# Substitutions in a nanobody against an H-type lectin domain-containing protein

The target is an H-type lectin domain-containing protein from Fusobacterium mortiferum.

Target sequence: LGIEIKIGRLENITNAKTGKLIFSSPFIKKNIVVLTSQSLRTEKASNIDNILQVTNVTSTYFTYYSQDVGGVSGTMSFDWIAIGI

Starting nanobody, numbered sequentially rather than by an antibody scheme: QVQLQESGGGLVQAGGSLRLSCAASGRTSSLSLVGWFRQAPGKEREFVAAVLLRGGSPYYADSVKGRFTISRDNAKNTVFLQMNSLKPEDTAVYYCAGGSSPVLTVNTDQYPYWGKGTQVTVSS

Computed backbone of the complex, before any changes:
């Protein structure tokens, strides 16, 4: 009963590459939604020209892909929340 | 700021066992994630296993699941890879890698610290 919630953050991920993040423990619930928010932990604004997509979600991990659409190479960071219902 | 040193590699016959060690030194308070990767000649470096130093279940690549066990001794800042039932396909340079991620990941971009590697050779 209830909702399972897991949260975390990845920093400085490589663009144009599939990544996989493993949950610290598997979800018991089968219906899992992952939400992400791209974020820098700084008050200075910067150009934000990455698109981050969650590409697959399982009870043990999710995969993601980040693409630089502005043509400027670099890294990006994001917070994530995974909710099992 | 973190130095990682592998040991325990060598030559072993198929079906045998080896235990690799990864000793961490330096600013180990920032080290949260330790993993093992391997690279065979002419191939890309691949993920083998990883563990969070503060606890939780390890994660293994499918090719080694059931044969390899990663473990840690936090008091000695050391992570181990027990490799059983070795196959010629396991022949590679094995690297210990570390990072500050609070979550497990297979992606090398989350492991800024790398050891120099130790050779494992499995003869048929």
């Amino acid at each position: 009963l209830g909702i399972e919630i897991k949260i975390g953050r990845l920093e400085n991920i490589t663009n144009a590459k599939t990544g996989k993040l493993i949950f610290s423990s598997p979800f018991i619930k089968k219906n899992i939604v992952v939400l992400t928010s791209q974020s820098l932990r700084t008050e200075k604004a910067s150009n934000i020209d990455n698109i981050l997509q969650v590409t697959n979600v399982t009870s043990t991990y999710f995969t993601y892909y980040s693409q630089d659409v502005g043509g400027v190479s670099g890294t990006m960071s994001f917070d994530w929340i995974a909710i099992g219902i | 700021q973190v130095q990682l040193q592998e040991s325990g590699g060598g030559l072993v016959q198929a079906g045998g066992s080896l235990r690799l060690s990864c000793a961490a030194s330096g600013r180990t308070s920032s080290l949260s994630l330790v993993g093992w990767f391997r690279q065979a000649p002419g191939k890309e470096r691949e993920f083998v296993a990883a563990v969070l130093l503060r606890g939780g279940s390890p994660y293994y690549a499918d090719s080694v699941k059931g044969r390899f066990t990663i473990s840690r001794d936090n008091a000695k800042n050391t992570v181990f890879l027990q490799m059983n039932s070795l196959k010629p396909e396991d022949t590679a340079v094995y690297y210990c890698a570390g990072g500050s991620s609070p979550v497990l990941t297979v992606n090398t971009d989350q492991y800024p610290y790398w050891g120099k590697g130790t050779q494992v050779t499995v003869s048929s």

All structures and outcomes here are computed predictions, and none has been tested by experiment.

## Ser101Leu

Is Ser101Leu, in the binder's CDR3 loop, affinity-enhancing, affinity-reducing or neutral? About neutral, by prediction. A small hydroxyl side chain becomes a larger hydrophobic one, but neither design can be placed reliably on the target. The starting nanobody remains the baseline, the design each variant is built from and compared with.

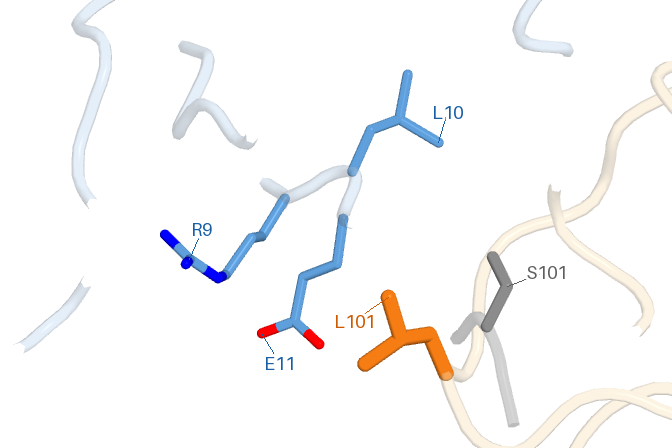
Ser101Leu, with the old side chain in gray, the new one in orange, and target Arg9, Leu10 and Glu11 in blue. Throughout, dashed lines are the polar contacts of just the one model drawn; the text goes by what most predictions agree on, which may be fewer bonds.

## Thr108Asp

Does Thr108Asp loosen the binder's hold on the target? No, the predicted hold is essentially unaffected. This added negative charge in CDR3 leaves the binding arrangement uncertain, and the baseline stays.

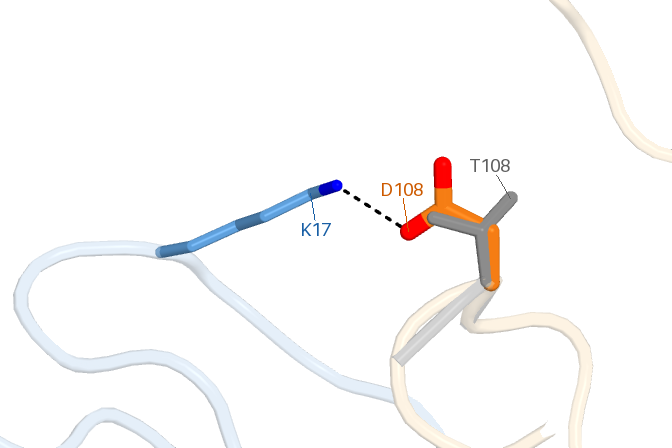
Thr108Asp, with target Lys17.

## Pro58Thr

Does Pro58Thr leave affinity intact? Yes, predicted affinity is about the same. Removing proline's ring can free the CDR2 backbone, but no definite pose emerges, and the substitution is not kept.

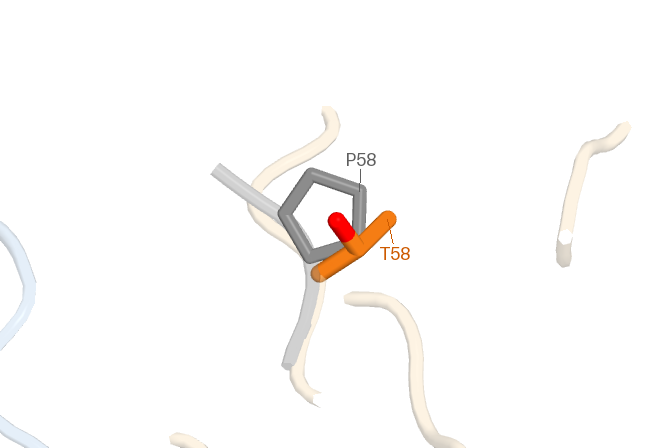
Pro58Thr, with no target residue close enough to draw.

## Leu104Val and Thr105Arg

How should we classify Leu104Val together with Thr105Arg? As affinity-reducing, in the prediction. One CDR3 side chain shortens while its neighbor becomes long and positive. With no reliable pose before or after, we cannot trace the loss to a contact, and both are dropped.

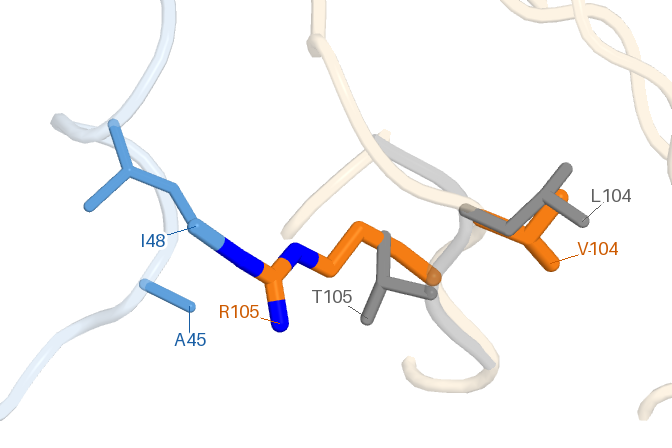
Leu104Val and Thr105Arg, with target Ala45 and Ile48 and the old binder laid onto the new pose.

## Leu104Phe and Asn107Leu

Do Leu104Phe and Asn107Leu weaken the hold? Yes, the modelled hold is reduced. CDR3 gains an aromatic ring and trades an amide for a hydrocarbon, yet the added hydrophobic surface does not settle the binder on the target. Neither is retained.

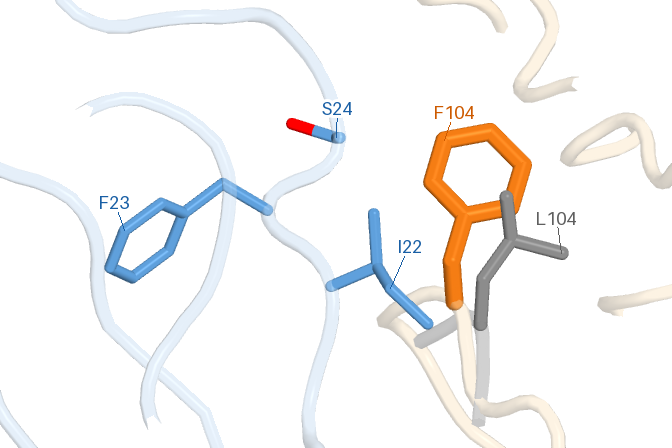
Leu104Phe, with target Ile22, Phe23 and Ser24.

## Tyr59Lys and Pro102Leu

Is affinity preserved with Tyr59Lys and Pro102Leu? No, predicted affinity drops. A flexible, positive side chain replaces a CDR2 aromatic ring, and CDR3 loses a proline. The pose is still uncertain, either substitution could be responsible, and the baseline stands.

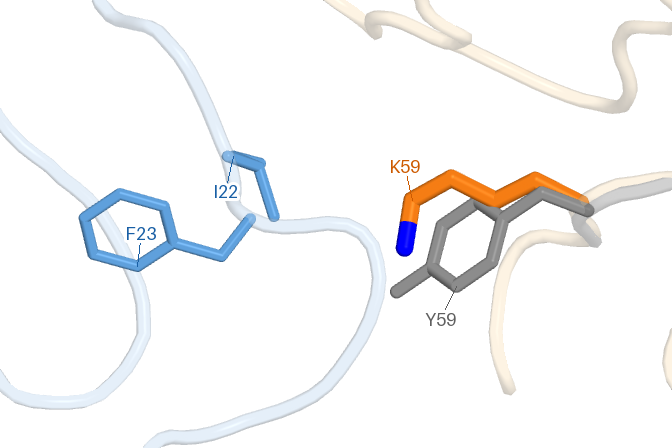
Tyr59Lys, with target Ile22 and Phe23 and the old binder laid onto the new pose.

## Tyr59Val

Does Tyr59Val raise affinity, lower it or do neither? It lowers predicted affinity. Valine lacks tyrosine's ring and hydroxyl, so we may infer that one or both help in CDR2, though there are no dependable contacts to confirm it. The binder keeps Tyr59.

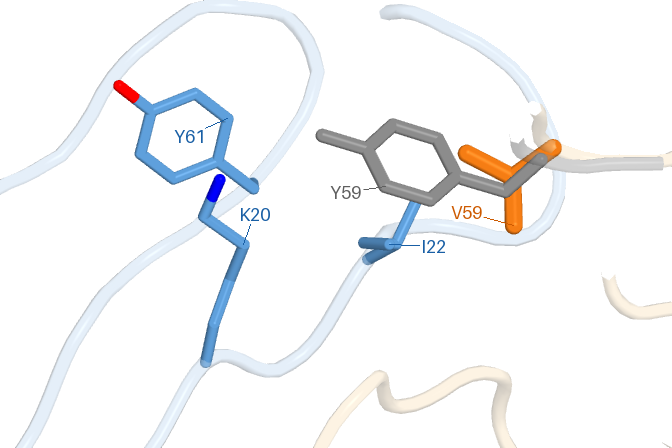
Tyr59Val, with target Lys20, Ile22 and Tyr61.

## Asn107Val

Would you expect Asn107Val to loosen the grip? By prediction, it does. Valine's side chain cannot form hydrogen bonds as asparagine's can, which may matter in CDR3, although neither pose is clear enough to tell. The binder keeps Asn107.

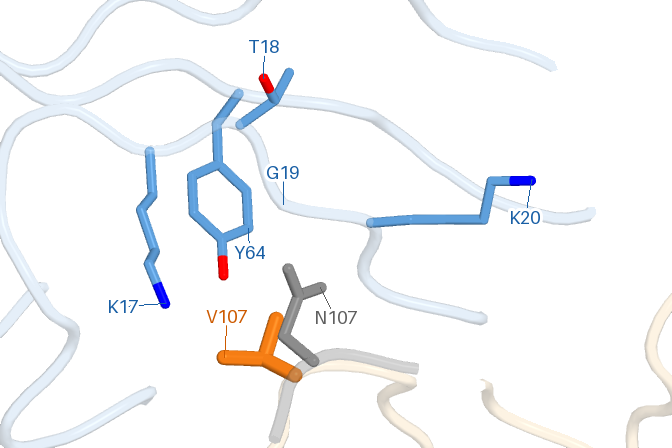
Asn107Val, with target Lys17, Thr18, Gly19, Lys20 and Tyr64.

## Tyr59Phe and Val103Leu

Do Tyr59Phe and Val103Leu leave affinity intact? No, computed affinity falls. Both are conservative, removing a hydroxyl in CDR2 and adding one carbon in CDR3. No trustworthy interface explains the loss, and the pair is set aside.

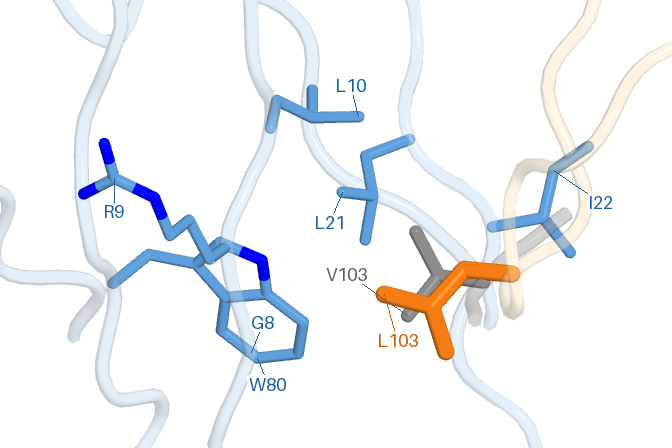
Val103Leu, with target residues including Leu10, Leu21, Ile22 and Trp80.

## Pro102Asn and Asn107Tyr

Is the variant with Pro102Asn and Asn107Tyr enhancing, reducing or neutral? It is predicted to reduce affinity. CDR3 exchanges a proline for an amide and an amide for a bulky ring, while its placement remains unresolved. We cannot separate the two effects, and the baseline is unchanged.

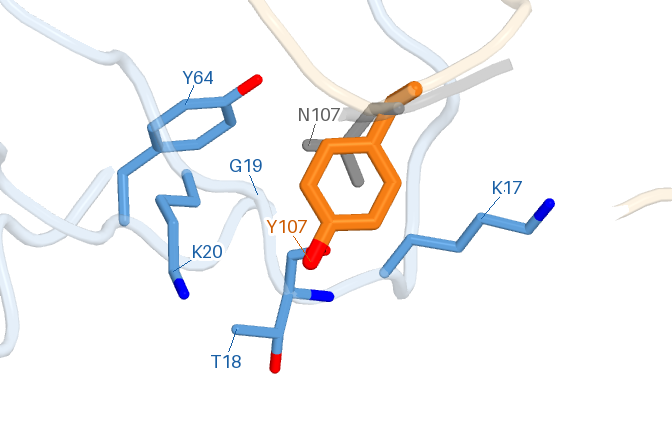
Asn107Tyr, with target Lys17, Thr18, Gly19, Lys20 and Tyr64.

## Pro102Asp

Does Pro102Asp weaken the hold? No, the predicted hold becomes firmer, and this variant is the new baseline. A defined pose now appears, with CDR3 lying along the target strand that carries Lys20, Leu21 and Ile22.

Binder Asp102 itself makes no consistent target contact, so its contacts do not explain the gain. It may favor a suitable loop shape, or its charge may complement nearby target Arg9. Losing proline may not suffice, since leucine and asparagine here fared worse, although each came with a second substitution.

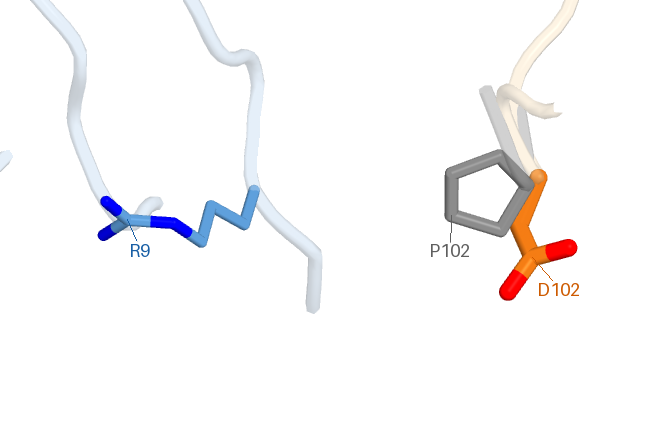
Pro102Asp, with target Arg9.

## Asp109Glu

Is affinity intact after Asp109Glu? No, predicted affinity drops. In the baseline's CDR3, Asp109 rests against target Ile13 and Thr14 and hydrogen-bonds to both the backbone and side chain of Thr14. With glutamate, the pose becomes uncertain. The charge is the same, so the extra carbon probably spoils the bonding geometry. Aspartate stays.

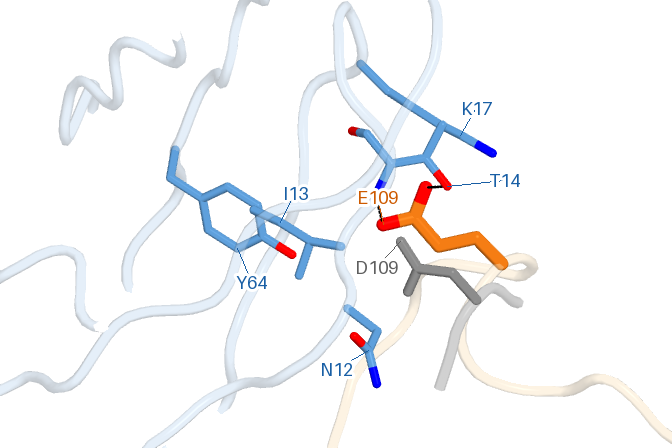
Asp109Glu, with target residues including Asn12, Ile13 and Thr14.

## Leu104Trp

How would you classify Leu104Trp? It is affinity-reducing in the model. Binder Leu104 lies against target Ile22, and their backbones share a hydrogen bond. Tryptophan leaves no reliable pose. Leucine's size and shape may suit this pairing, which would also fit the earlier variants containing valine and phenylalanine here. Leucine is retained.

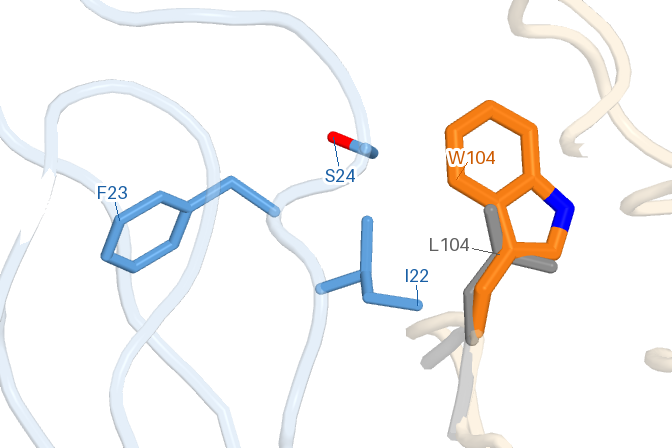
Leu104Trp, with target Ile22, Phe23 and Ser24.

## Val103Asp and Asp109Leu

Do Val103Asp and Asp109Leu reduce the hold? Yes, the predicted hold is much weaker. In the baseline, Val103 touches target Leu21 and Asp109 bonds to target Thr14, whereas the variant has no dependable pose. Putting charge against a hydrophobic patch and removing a hydrogen-bond acceptor could both be costly. Neither is carried forward.

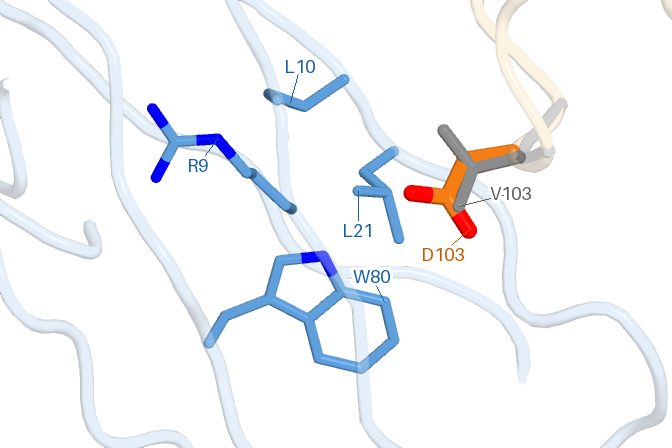
Val103Asp, with target Arg9, Leu10, Leu21 and Trp80 and the variant laid onto the earlier design's pose.

## Thr105Val

Does Thr105Val leave affinity as it was? No, predicted affinity increases, and it joins Pro102Asp in the baseline. Binder Thr105 hydrogen-bonds to the backbone of target Lys20. Valine, similar in shape but with a methyl in place of the hydroxyl, instead nestles against target Leu10 and Leu21.

Next door in CDR3, Val106 gains a backbone-to-backbone hydrogen bond with target Lys20. A nonpolar side chain probably suits the two leucines better and lets the main chains pair more fully.

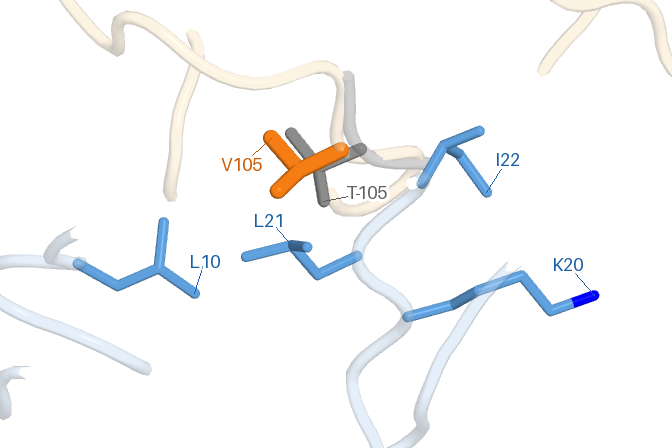
Thr105Val, with target Leu10, Lys20, Leu21 and Ile22.

## Ser57Val and Asp109Tyr

Do Ser57Val and Asp109Tyr enhance affinity, reduce it or leave it alone? They reduce predicted affinity. Ser57, in CDR2, has no lasting target contact, while Asp109 has its bonds to target Thr14, and the variant cannot be placed reliably. Losing aspartate is the likelier cause, given its other replacements, but Ser57Val is not tested alone. Both are discarded.

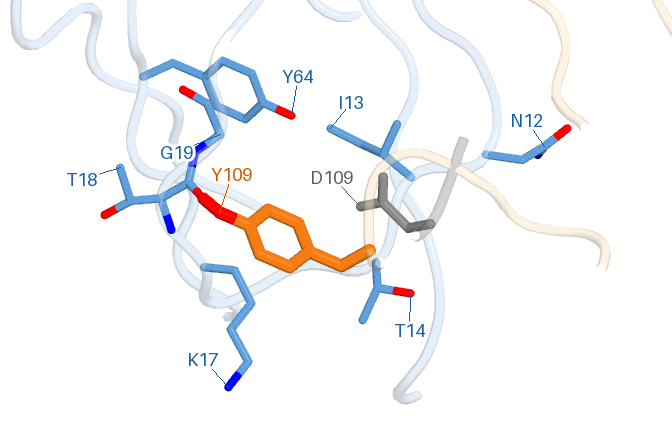
Asp109Tyr, with target residues including Ile13, Thr14, Lys17 and Tyr64.

## Ser101Leu and Val106Thr

Do Ser101Leu and Val106Thr loosen the hold? No, the predicted hold becomes far firmer, and both enter the baseline. Where binder Ser101 only grazes target Leu10, leucine sits against it. Binder Thr106 preserves valine's backbone pairing and packing with target Lys20, and its hydroxyl adds a hydrogen bond to that residue's backbone.

The interface also spreads beyond CDR3. Framework Glu44 gains a salt bridge with target Lys17, while in CDR2, Leu52 meets target Ser24 and Tyr59 hydrogen-bonds to target Lys20. In exchange, binder Val105 leaves target Leu10, and binder Asn107 loses its contact with target Gly19 and its bond to the Lys20 backbone.

Ser101Leu alone was neutral, but in a different baseline, so the credit belongs to the pair.

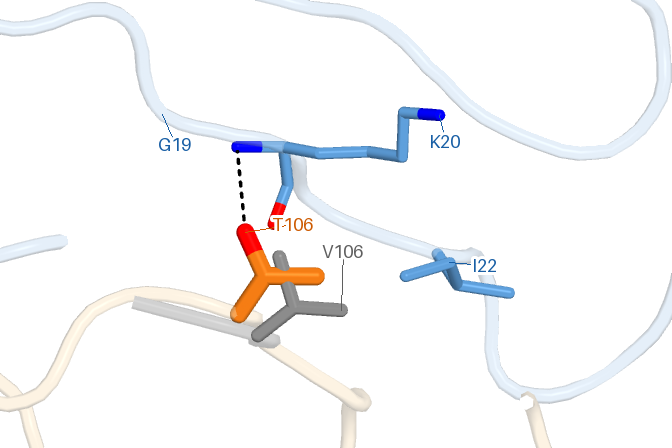
Val106Thr, with target Gly19, Lys20 and Ile22.

## Gly55Ser and Ser100Lys

Is affinity preserved with Gly55Ser in CDR2 and Ser100Lys in CDR3? No, predicted affinity falls sharply. Neither position steadily touches the target, before or after. Yet binder Leu52 loses target Ser24, and binder Leu101 and Gln110 both lose target Leu10. The effect appears indirect, and the baseline stands.

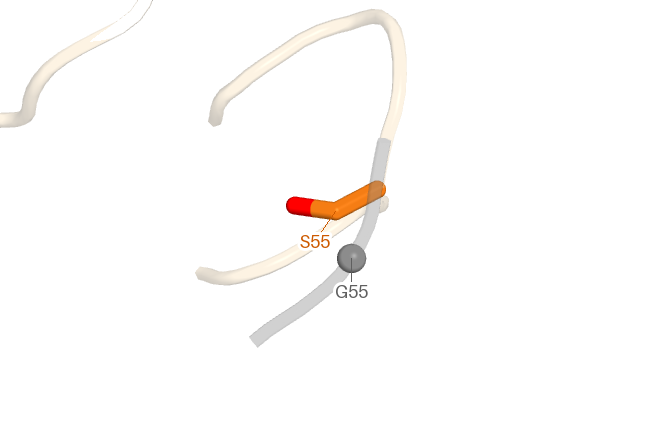
Gly55Ser, with no target residue near enough to draw.

## Gly55Ser

Is Gly55Ser alone enhancing, reducing or neutral? Strongly affinity-reducing, by prediction. Position 55 still makes no consistent contact, but the pose shifts, separating binder Glu44, Leu52 and Leu101 from target Lys17, Ser24 and Leu10, respectively.

A large loss therefore does not require Ser100Lys. Glycine allows backbone angles that are unfavorable for serine, so it may be needed to shape CDR2. The binder keeps Gly55.

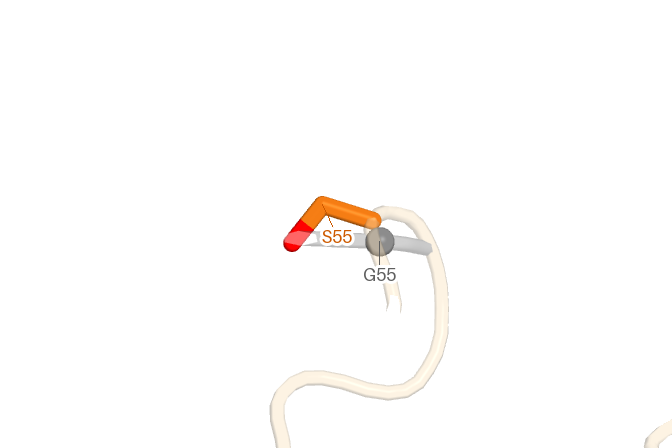
Gly55Ser, with the old binder laid onto the new pose and no target residue near enough to draw.

## What this target wants from a binder

The best design carries Ser101Leu, Pro102Asp, Thr105Val and Val106Thr. It has a confidently modelled interface and is predicted to bind far better than the starting nanobody.

Final sequence: QVQLQESGGGLVQAGGSLRLSCAASGRTSSLSLVGWFRQAPGKEREFVAAVLLRGGSPYYADSVKGRFTISRDNAKNTVFLQMNSLKPEDTAVYYCAGGSLDVLVTNTDQYPYWGKGTQVTVSS

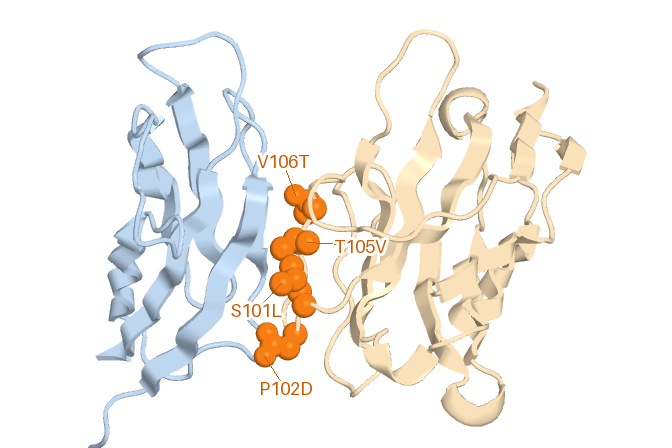
The final complex, with the target in pale blue, the binder in pale orange, and side chains that differ from the start as orange spheres.

The predictions favor a CDR3 that pairs with a target strand, through backbone hydrogen bonds from binder Leu104 and Thr106 to target Ile22 and Lys20. Around this pairing they favor aliphatic side chains: binder Leu101 on target Leu10, Val103 on target Leu21 and Trp80, and Val105 on target Leu21. Neighbors can need opposite chemistry, with valine at 105 facing a leucine and threonine at 106 offering its hydroxyl to the target backbone.

Polar contacts complete the modelled site. Binder Asp109 bonds to target Thr14, Asn107 and Gln110 to the backbones of target Thr18 and Glu11, and Glu44 to target Lys17. In CDR2, Tyr59 lies against target Lys20 and Ile22 and bonds to the lysine, while Leu52 touches target Ser24.

The predictions also favor binder Asp102 and Gly55, although neither has a steady contact. They argue against serine at 55, valine at 59 or 107, tryptophan at 104 and a longer acid at 109. On the evidence of paired substitutions only, they also discourage charge at 103 and hydrophobic side chains at 109.